Editing an antibody Fv against the protein O74797

The target was the protein with UniProt accession O74797: MGKFALNLNAELTGVKNLAPKDEESFYYAFKVQCSGCREIHDNAIEISRSETHSIPGSKGEANLIWTCKNCRKTCSFVIEGPFSPYNDSQETKKVLVLECRGCELVEFIPQGEWIANGAESNTLFDEIVLEDDWYDYDENASSEVSITNLEWSISKA

The starting binder was an antibody Fv with a heavy chain (HC) and a light chain (LC): VH: QLQLQESGPGLVKPSETLTLTCTVSGGSISSSSYYWVWIRQPPGKGLEWIGSIYYSGRTYYNPSLKSRVTVSVDTSKNQFSLKLNSVAATDTALYYCARHVGYQYEGDSYFDYWGQGTLVTVSS VL: QSALTQPASVSGSPGQSITISCTGTSSDVGRYNYVSWYQQHPGKAPELMIYDVSDRPSGVSDRFSGSKSGNTASLTISGLQAEDEADYYCSSYAGRYTWVFGGGTKLTVL

A model of the two together, with the target as the first chain:
């Protein structure tokens, strides 16, 4: 059993409240390492707070039950609360916590759509893609906006 | 051995709702290891995934169809069903139900048991 | 989602090897190692031949093999036999518990 924190450091220009679009139904992608056989799997797993699955041999539930292809041991993942909106430009902040049993999180892949607001204007940007740097224009603030230099990290919580 | 069998009308009028049922025998639909799936094949065309259901009722749909499709499960009857609203001629197809190994997704992932298929024609 | 692209037909002579391609995108075939192949004889349901790109289920001949490079997966049938004449479909995971299939390839054994 282990808790892992997902951390973000990014340069925010003209935007605030960076978070996944439709957070409860968002699928967070992670590469994982099996704790039993130590295999790092090529396929990232996808975990969402909207998924509820029974843990085999238990009354408990998890957001994902994963079976290691190499050693066939069962792992479980629980997201402990929603993603915390990121606001502190160029500071490393904990944005998500997961409880993992049987596996360790080794890499986050920022798939999917993200959302943010103009820092002063509250202009909505709801089609943000973070697999690369993101740039746009805030019509209400008459200024360019961006999310750049993204650094995702995973630490034990 | 596990068997899946589709049942339902072979002819449906345009704008009506298509309802199909898949009966599972030789195994339980109430399994944490499997998803229950609808796939269709228009005449002379390829396969199209329609949607899947887990025995708890959680559903997943093809984005191109999600506004018209509902998949449901009745664990007491060992059955799952497809409803496709507002059908048109382009919904004419051979409809299959299938079992998907992939609940735990990151182990193995494939459709291992298929029904024989049932032809549904949309015509006035 | 978008269909995966397969050639409409391929042909070969008994004893030869043939390859069927399945091209997707960086959001499906290129992202995940969850590609499977299905054989369908006329009037029959599809049957699993290859899963997880290259794995064979029990009972499938080792003449069938699978591979992937970039956004393209391939099914190779060696030692071609008359009974291999069928339609072949690929499938890929497309994220968020969604799936896409290829348009199918008719294999003719001459």
């Amino acid at each position: 059993m282990g808790k892992f924190a997902l951390n973000l450091n990014a340069e925010l220009t003209g935007v605030k409240n960076l978070a996944p679009k439709d957070e409860e139904s968002f699928y967070y992608a992670f590469k994982v390492q099996c704790s039993g056989c130590r295999e790092i799997h090529d396929n990232a797993i996808e975990i969402s707070r909207s998924e509820t699955h029974s843990i085999p041999g238990s009354k408990g539930e998890a957001n994902l039950i994963w079976t290691c292809k190499n050693c066939r041991k069962t792992c479980s993942f629980v997201i402990e609360g929603p993603f915390s909106p990121y606001n502190d430009s160029q500071e490393t902040k904990k944005v998500l916590v997961l409880e993992c049993r049987g596996c360790e999180l080794v890499e986050f892949i920022p798939q999917g759509e993200w959302i943010a607001n103009g820092a002063e204007s509250n202009t909505l940007f709801d089609e943000i893609v973070l697999e690369d740097d993101w740039y746009d224009y805030d019509e209400n603030a008459s200024s360019e906006v961006s999310i750049t230099n993204l650094e995702w990290s995973i630490s034990k919580a | 051995q596990l068997q899946l069998q589709e049942s339902g009308p072979g002819l449906v009028k345009p704008s009506e709702t298509l309802t199909l049922t898949c009966t599972v025998s030789g195994g339980s639909i109430s399994s944490s290891s499997y998803y229950w799936v609808w796939i269709r094949q228009p005449p002379g065309k390829g396969l199209e995934w329609i949607g899947s259901i887990y025995y708890s009722g959680r559903t997943y749909y093809n984005p191109s169809l999600k506004s018209r499709v509902t998949v449901s499960v009745d664990t007491s009857k060992n059955q799952f069903s497809l409803k496709l609203n507002s059908v048109a001629a382009t919904d004419t197809a051979l409809y299959y139900c299938a079992r998907h190994v992939g609940y735990q997704y990151e182990g193995d992932s494939y459709f291992d048991y298929w029904g024989q298929g049932t032809l549904v024609t949309v015509s006035s | 989602q978008s269909a995966l692209t397969q050639p409409a037909s391929v042909s070969g002579s008994p004893g030869q090897s043939i390859t069927i391609s399945c091209t997707g995108t960086s959001s499906d075939v290129g992202r995940y190692n969850y590609v499977s192949w299905y054989q369908q004889h006329p009037g029959k349901a599809p049957e699993l031949m290859i899963y997880d790109v290259s794995d064979r289920p029990s009972g499938v001949s080792d003449r069938f093999s699978g591979s992937k490079s970039g956004n393209t997966a391939s099914l190779t049938i060696s030692g071609l036999q008359a009974e291999d004449e069928a339609d072949y479909y690929c499938s890929s995971y497309a994220g968020r518990y969604t799936w896409v299939f290829g348009g199918g390839t008719k294999l003719t054994v001459l």

Numbering is sequential along each chain, and residues without an HC or LC label belong to the target. The site covered strands carrying Glu46 and Trp66, plus nearby loops. HC Arg58 formed a salt bridge with Glu51, LC Arg31 with Glu131, and LC Asp52 and LC Asp55 with Lys69. LC Tyr32 and LC Tyr93 hydrogen-bonded to Glu46, while HC Gln104 rested against Trp66. All structures and binding effects here were computed, not measured.

The first design combined HC G107V with LC R31H/Y32N/Y34T. HC Gly107 had grazed Trp66, Thr67 and Lys69. LC Arg31 had engaged Gln111 and Glu131, LC Tyr32 had bonded to Glu46, and LC Tyr34 had leaned on Asn43. With these edits, the binder was predicted to hold the target less firmly, so they were dropped. The pose shifted: HC Val107 reached His41 and Lys69, LC His31 met Ile109, and LC Asn32 met Asn43 and Ala44. Salt bridges to Glu131, Glu51 and Lys69 were lost, which probably outweighed these gains.

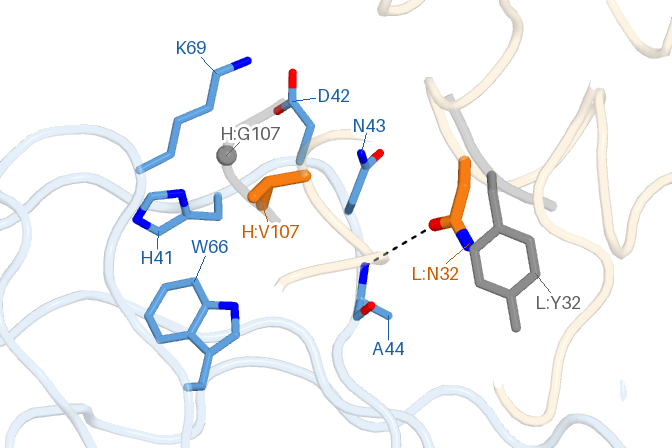
HC G107V and LC Y32N near His41, Asp42, Asn43, Ala44, Trp66 and Lys69, with the old binder overlaid on the new pose, old side chains gray, new ones orange and target residues blue. Dashes in these pictures mark polar contacts in a single prediction; the discussion ignores those that don't recur across predictions.

The second design made HC Y105W/E106T and LC D55N/R56K. HC Glu106 had brushed Thr67 and LC Asp55 had paired with Lys69, while the other two lacked lasting contacts. When the edits entered the starting design, predicted binding improved slightly, making this the best design so far. HC Trp105 lay against His53 and Ile65 and made a backbone hydrogen bond to Thr67. Its broad ring may have more than repaid the salt bridge given up by LC Asn55.

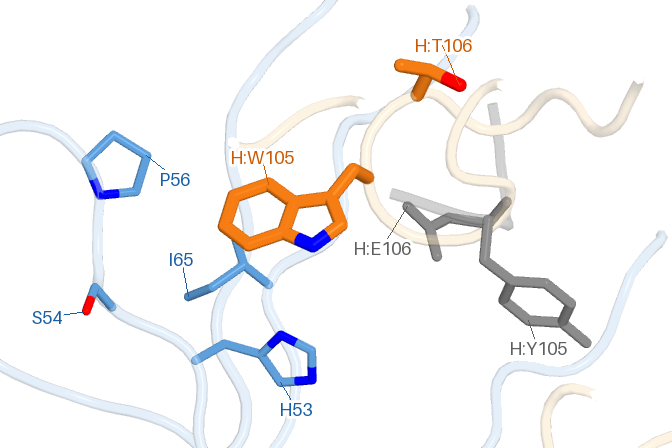
HC Y105W/E106T near His53, Ser54, Pro56 and Ile65, with the old binder overlaid on the new pose.

The third design added HC H100Y/Y103W/W105F/D108E and LC S27K. HC Tyr103 had skimmed Glu46, HC Trp105 had the contacts just described, and HC Asp108 had paired with Lys69. The others had no regular partner. The set was expected to improve binding and was carried forward. HC Trp103 settled against Ile45, Glu46, Leu64 and Trp66. HC Phe105 traded the earlier contacts for a backbone hydrogen bond to Arg72, and HC Glu108 only grazed Lys69. A larger ring covering a mostly nonpolar patch was the likeliest explanation, though no edit was isolated.

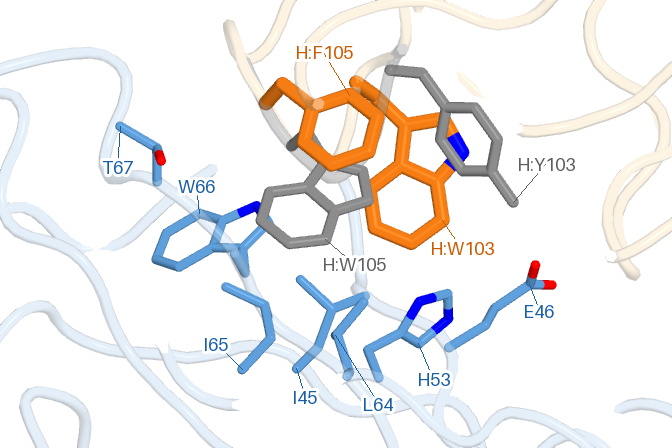
HC Y103W/W105F near Ile45, Glu46, His53, Leu64, Ile65, Trp66 and Thr67.

The fourth design tried HC Y54W/E108D with LC R96K. HC Tyr54 had rested on His53, HC Glu108 had brushed Lys69, and LC Arg96 had lain against Tyr27 with a backbone hydrogen bond to Glu46. In the model, the combination seemed unfavorable to binding, and it was discarded. LC Lys96 kept the arginine's contacts, but HC Trp54 let go of His53. Elsewhere, HC Arg58 lost hydrogen bonds to Tyr27 and Ser50, and HC Trp103 left Ile45. New backbone bonds to Thr67 apparently did not compensate.

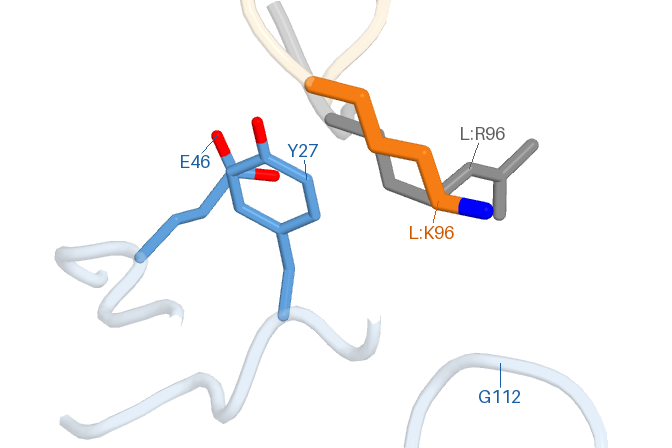
LC R96K near Tyr27, Glu46 and Gly112.

The fifth design paired HC G107D, at a glycine that grazed Lys69, with LC R96K, at the arginine touching Tyr27 and Glu46. Calculations indicated that the pair strongly disfavored complex formation, and it was not kept. HC Asp107 gained a salt bridge to Lys69, yet HC Arg58 again lost its bonds to Tyr27 and Ser50, and HC Trp103 came off Glu46. The repeated loss cast suspicion on LC R96K, although the HC loop may also have needed glycine's flexibility.

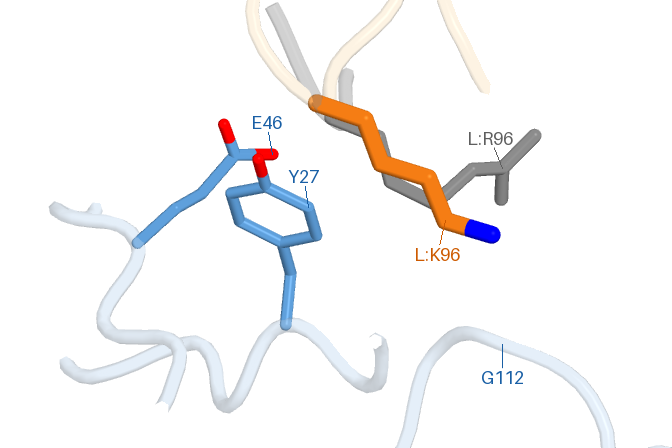
LC R96K with Tyr27, Glu46 and Gly112 alongside.

The sixth design was HC V101Y/E108D. HC Val101 had no persistent contact, and HC Glu108 lightly touched Lys69. Set against the best design so far, its predicted binding was indistinguishable, so it was passed over. HC Asp108 regained the Lys69 salt bridge, while HC Tyr101 found no partner. Surface ion pairs compete with water, which may explain the lack of benefit.

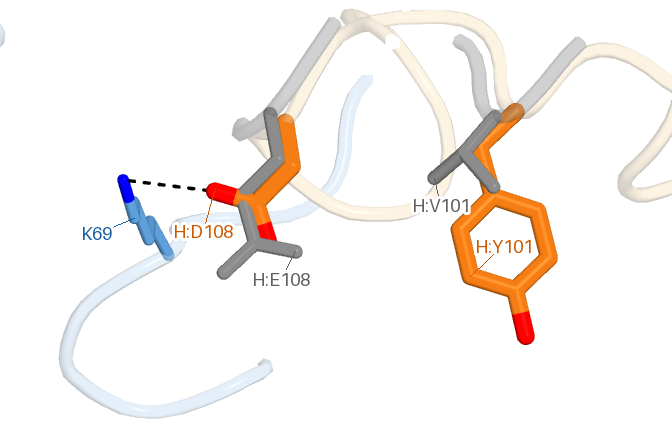
HC V101Y/E108D with Lys69.

The seventh design combined HC W103Y with LC N33Y/D52W. HC Trp103 had covered the patch around Leu64 and Trp66, LC Asn33 had made a backbone hydrogen bond to Asn43, and LC Asp52 had paired with Lys69. With these edits, the modelled binder held the target far less firmly, and they were rejected. Its placement was too uncertain to assign contacts. Shrinking the tryptophan and replacing a charge partner with a bulky ring were both plausible causes.

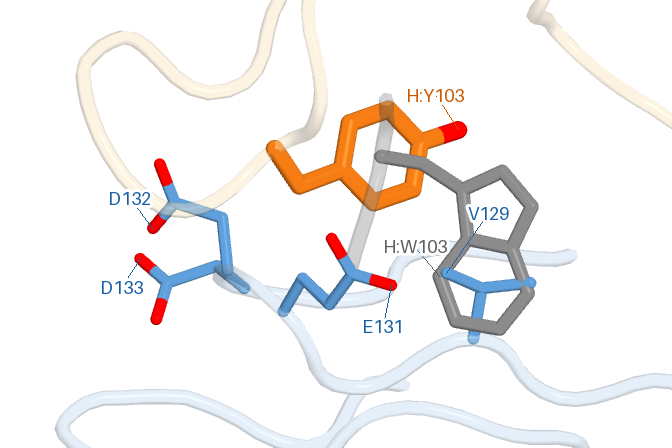
HC W103Y with Val129, Glu131, Asp132 and Asp133, the old binder overlaid on the new pose.

The eighth design made HC V101I/E108D and LC N55E. HC Val101 had no stable partner, while HC Glu108 and LC Asn55 brushed Lys69. When these edits entered the best design so far, computed binding improved slightly, and they were kept. HC Asp108 paired with Lys69, and neither other residue engaged the target. That bridge had also returned in the sixth design without a gain, so the contacts did not fully explain this one.

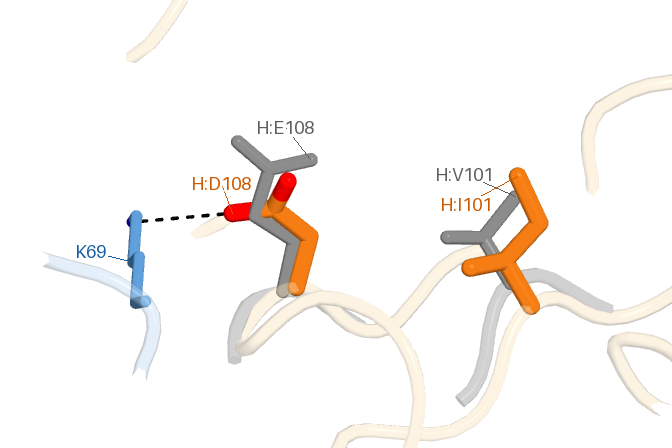
HC V101I/E108D with Lys69.

The ninth design, LC S54T/E55N/T98N, changed residues with no lasting hold on the target. It was expected to leave binding about as it was and was set aside. LC Asn55 grazed Lys69, LC Lys27 gained a salt bridge to Glu131, and LC Tyr34 bonded to Asn43, all apparently worth little here.

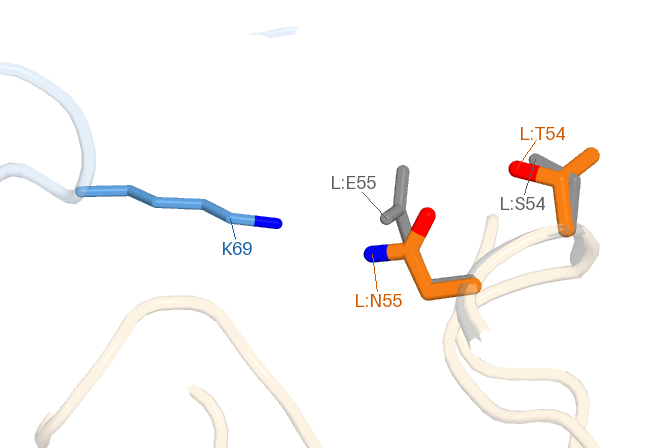
LC S54T/E55N with Lys69.

The tenth design was LC A94T alone, at an alanine without a target partner. It seemed inconsequential for predicted binding and was not adopted. The threonine also stayed clear of the target. LC Arg31 lost its hydrogen bond to Gln111, suggesting that this bond was dispensable.

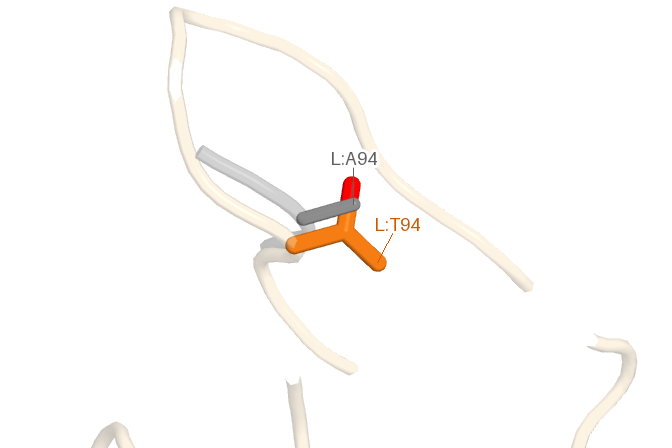
LC A94T, with no target residue close enough to draw.

The eleventh design isolated LC T98N, at another residue lacking regular contact. Calculations indicated that it was roughly neutral toward complex formation, and the best design so far stood. LC Asn98 found no partner. LC Tyr34 gained a hydrogen bond to Asn43 while HC Thr106 lost its backbone bond to Arg72, perhaps an even trade.

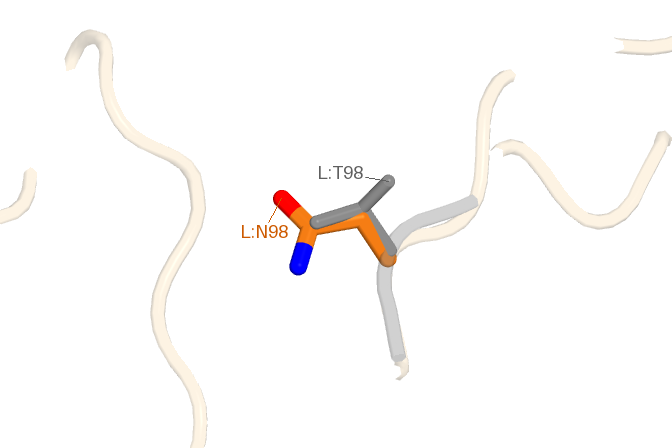
LC T98N, with no target residue near enough to show.

The twelfth design joined HC I101L to LC T98N, where neither old residue engaged the target. Compared with the best design so far, its predicted binding was slightly superior, and both edits were kept. Neither new residue made a lasting contact. Since LC T98N alone had been neutral, the leucine probably mattered, alone or in combination, perhaps by shaping its loop.

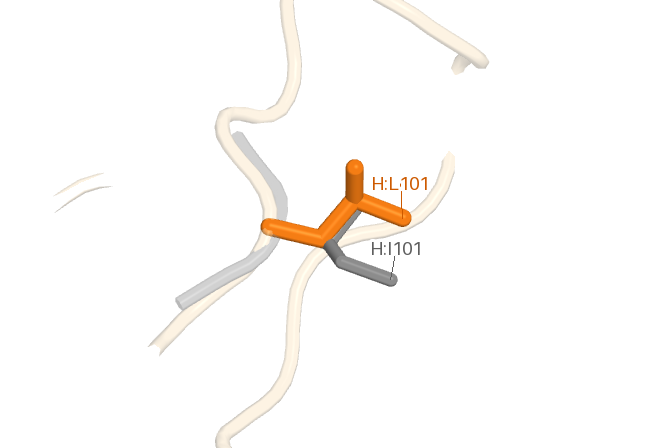
HC I101L, with no target residue close enough to draw.

The thirteenth design tried HC L101I with LC E55N/A94T, all at residues without stable target contacts. With these edits, the binder was predicted to hold the target slightly less firmly, and they were dropped. LC Asn55 merely brushed Lys69. Both LC edits had appeared in neutral designs, so the result fitted a mild preference for HC Leu101 over isoleucine.

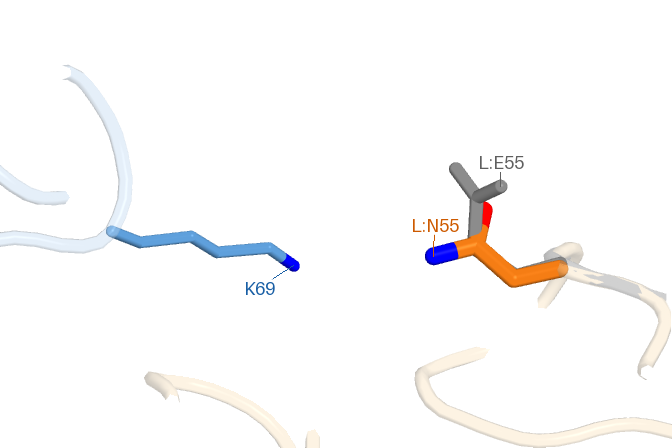
LC E55N with Lys69.

The fourteenth design was LC N33Y, at the asparagine with a backbone hydrogen bond to Asn43. When it was introduced, modelled binding was essentially unchanged, and it was not kept. The tyrosine preserved that bond and lay against Asp42 and Asn43, while HC Thr106 lost its bond to Arg72. This tolerance suggested that the seventh design had suffered mainly from HC W103Y, LC D52W or both.

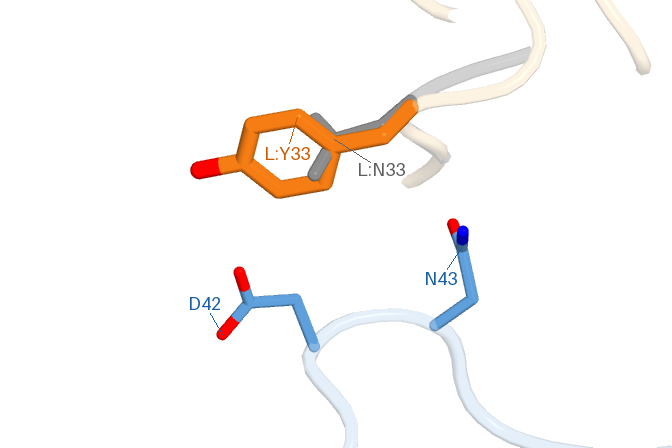
LC N33Y near Asp42 and Asn43.

The twelfth design was the best overall, with a confidently modelled interface and far better predicted binding than the start. It carried HC H100Y/V101L/Y103W/Y105F/E106T and LC S27K/D55E/R56K/T98N: VH: QLQLQESGPGLVKPSETLTLTCTVSGGSISSSSYYWVWIRQPPGKGLEWIGSIYYSGRTYYNPSLKSRVTVSVDTSKNQFSLKLNSVAATDTALYYCARYLGWQFTGDSYFDYWGQGTLVTVSS VL: QSALTQPASVSGSPGQSITISCTGTSKDVGRYNYVSWYQQHPGKAPELMIYDVSEKPSGVSDRFSGSKSGNTASLTISGLQAEDEADYYCSSYAGRYNWVFGGGTKLTVL

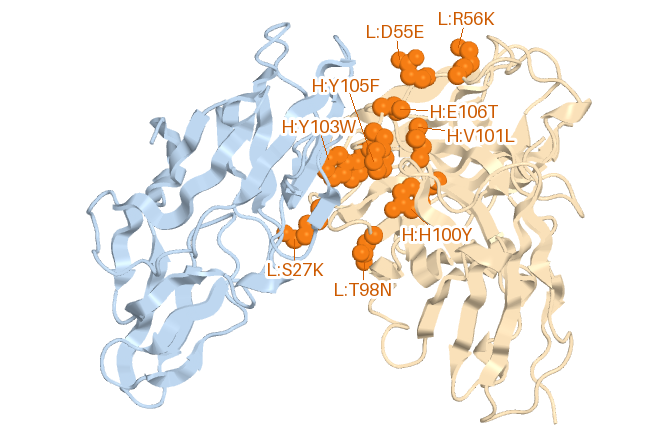
The whole final complex, with the target pale blue, the binder pale orange and side chains that differ from the start as orange spheres.

Against this target, the predictions favored a large aromatic side chain, HC Trp103, over Ile45, Glu46, Leu64 and Trp66, with HC Gln104 and HC Thr106 making backbone bonds to Thr67 and Arg72. Around that center, they favored complementary charges: HC Arg58 for Glu51, LC Arg31 and LC Lys27 for Glu131, and HC Asp108 and LC Asp52 for Lys69. Tyrosines supplied hydrogen bonds, from LC Tyr32 and LC Tyr93 to Glu46 and from HC Tyr60 to Glu51, while LC Arg96 and LC Tyr97 covered Tyr27. HC Leu101 seemed to help slightly without direct contact.

The predictions disfavored designs that replaced HC Gly107, swapped LC Arg96 for lysine, changed LC Arg31, LC Tyr32 and LC Tyr34 together, or gave up both HC Trp103 and LC Asp52, although each warning came from combined edits. Extra contacts at the edge did little for predicted binding when established ones were lost.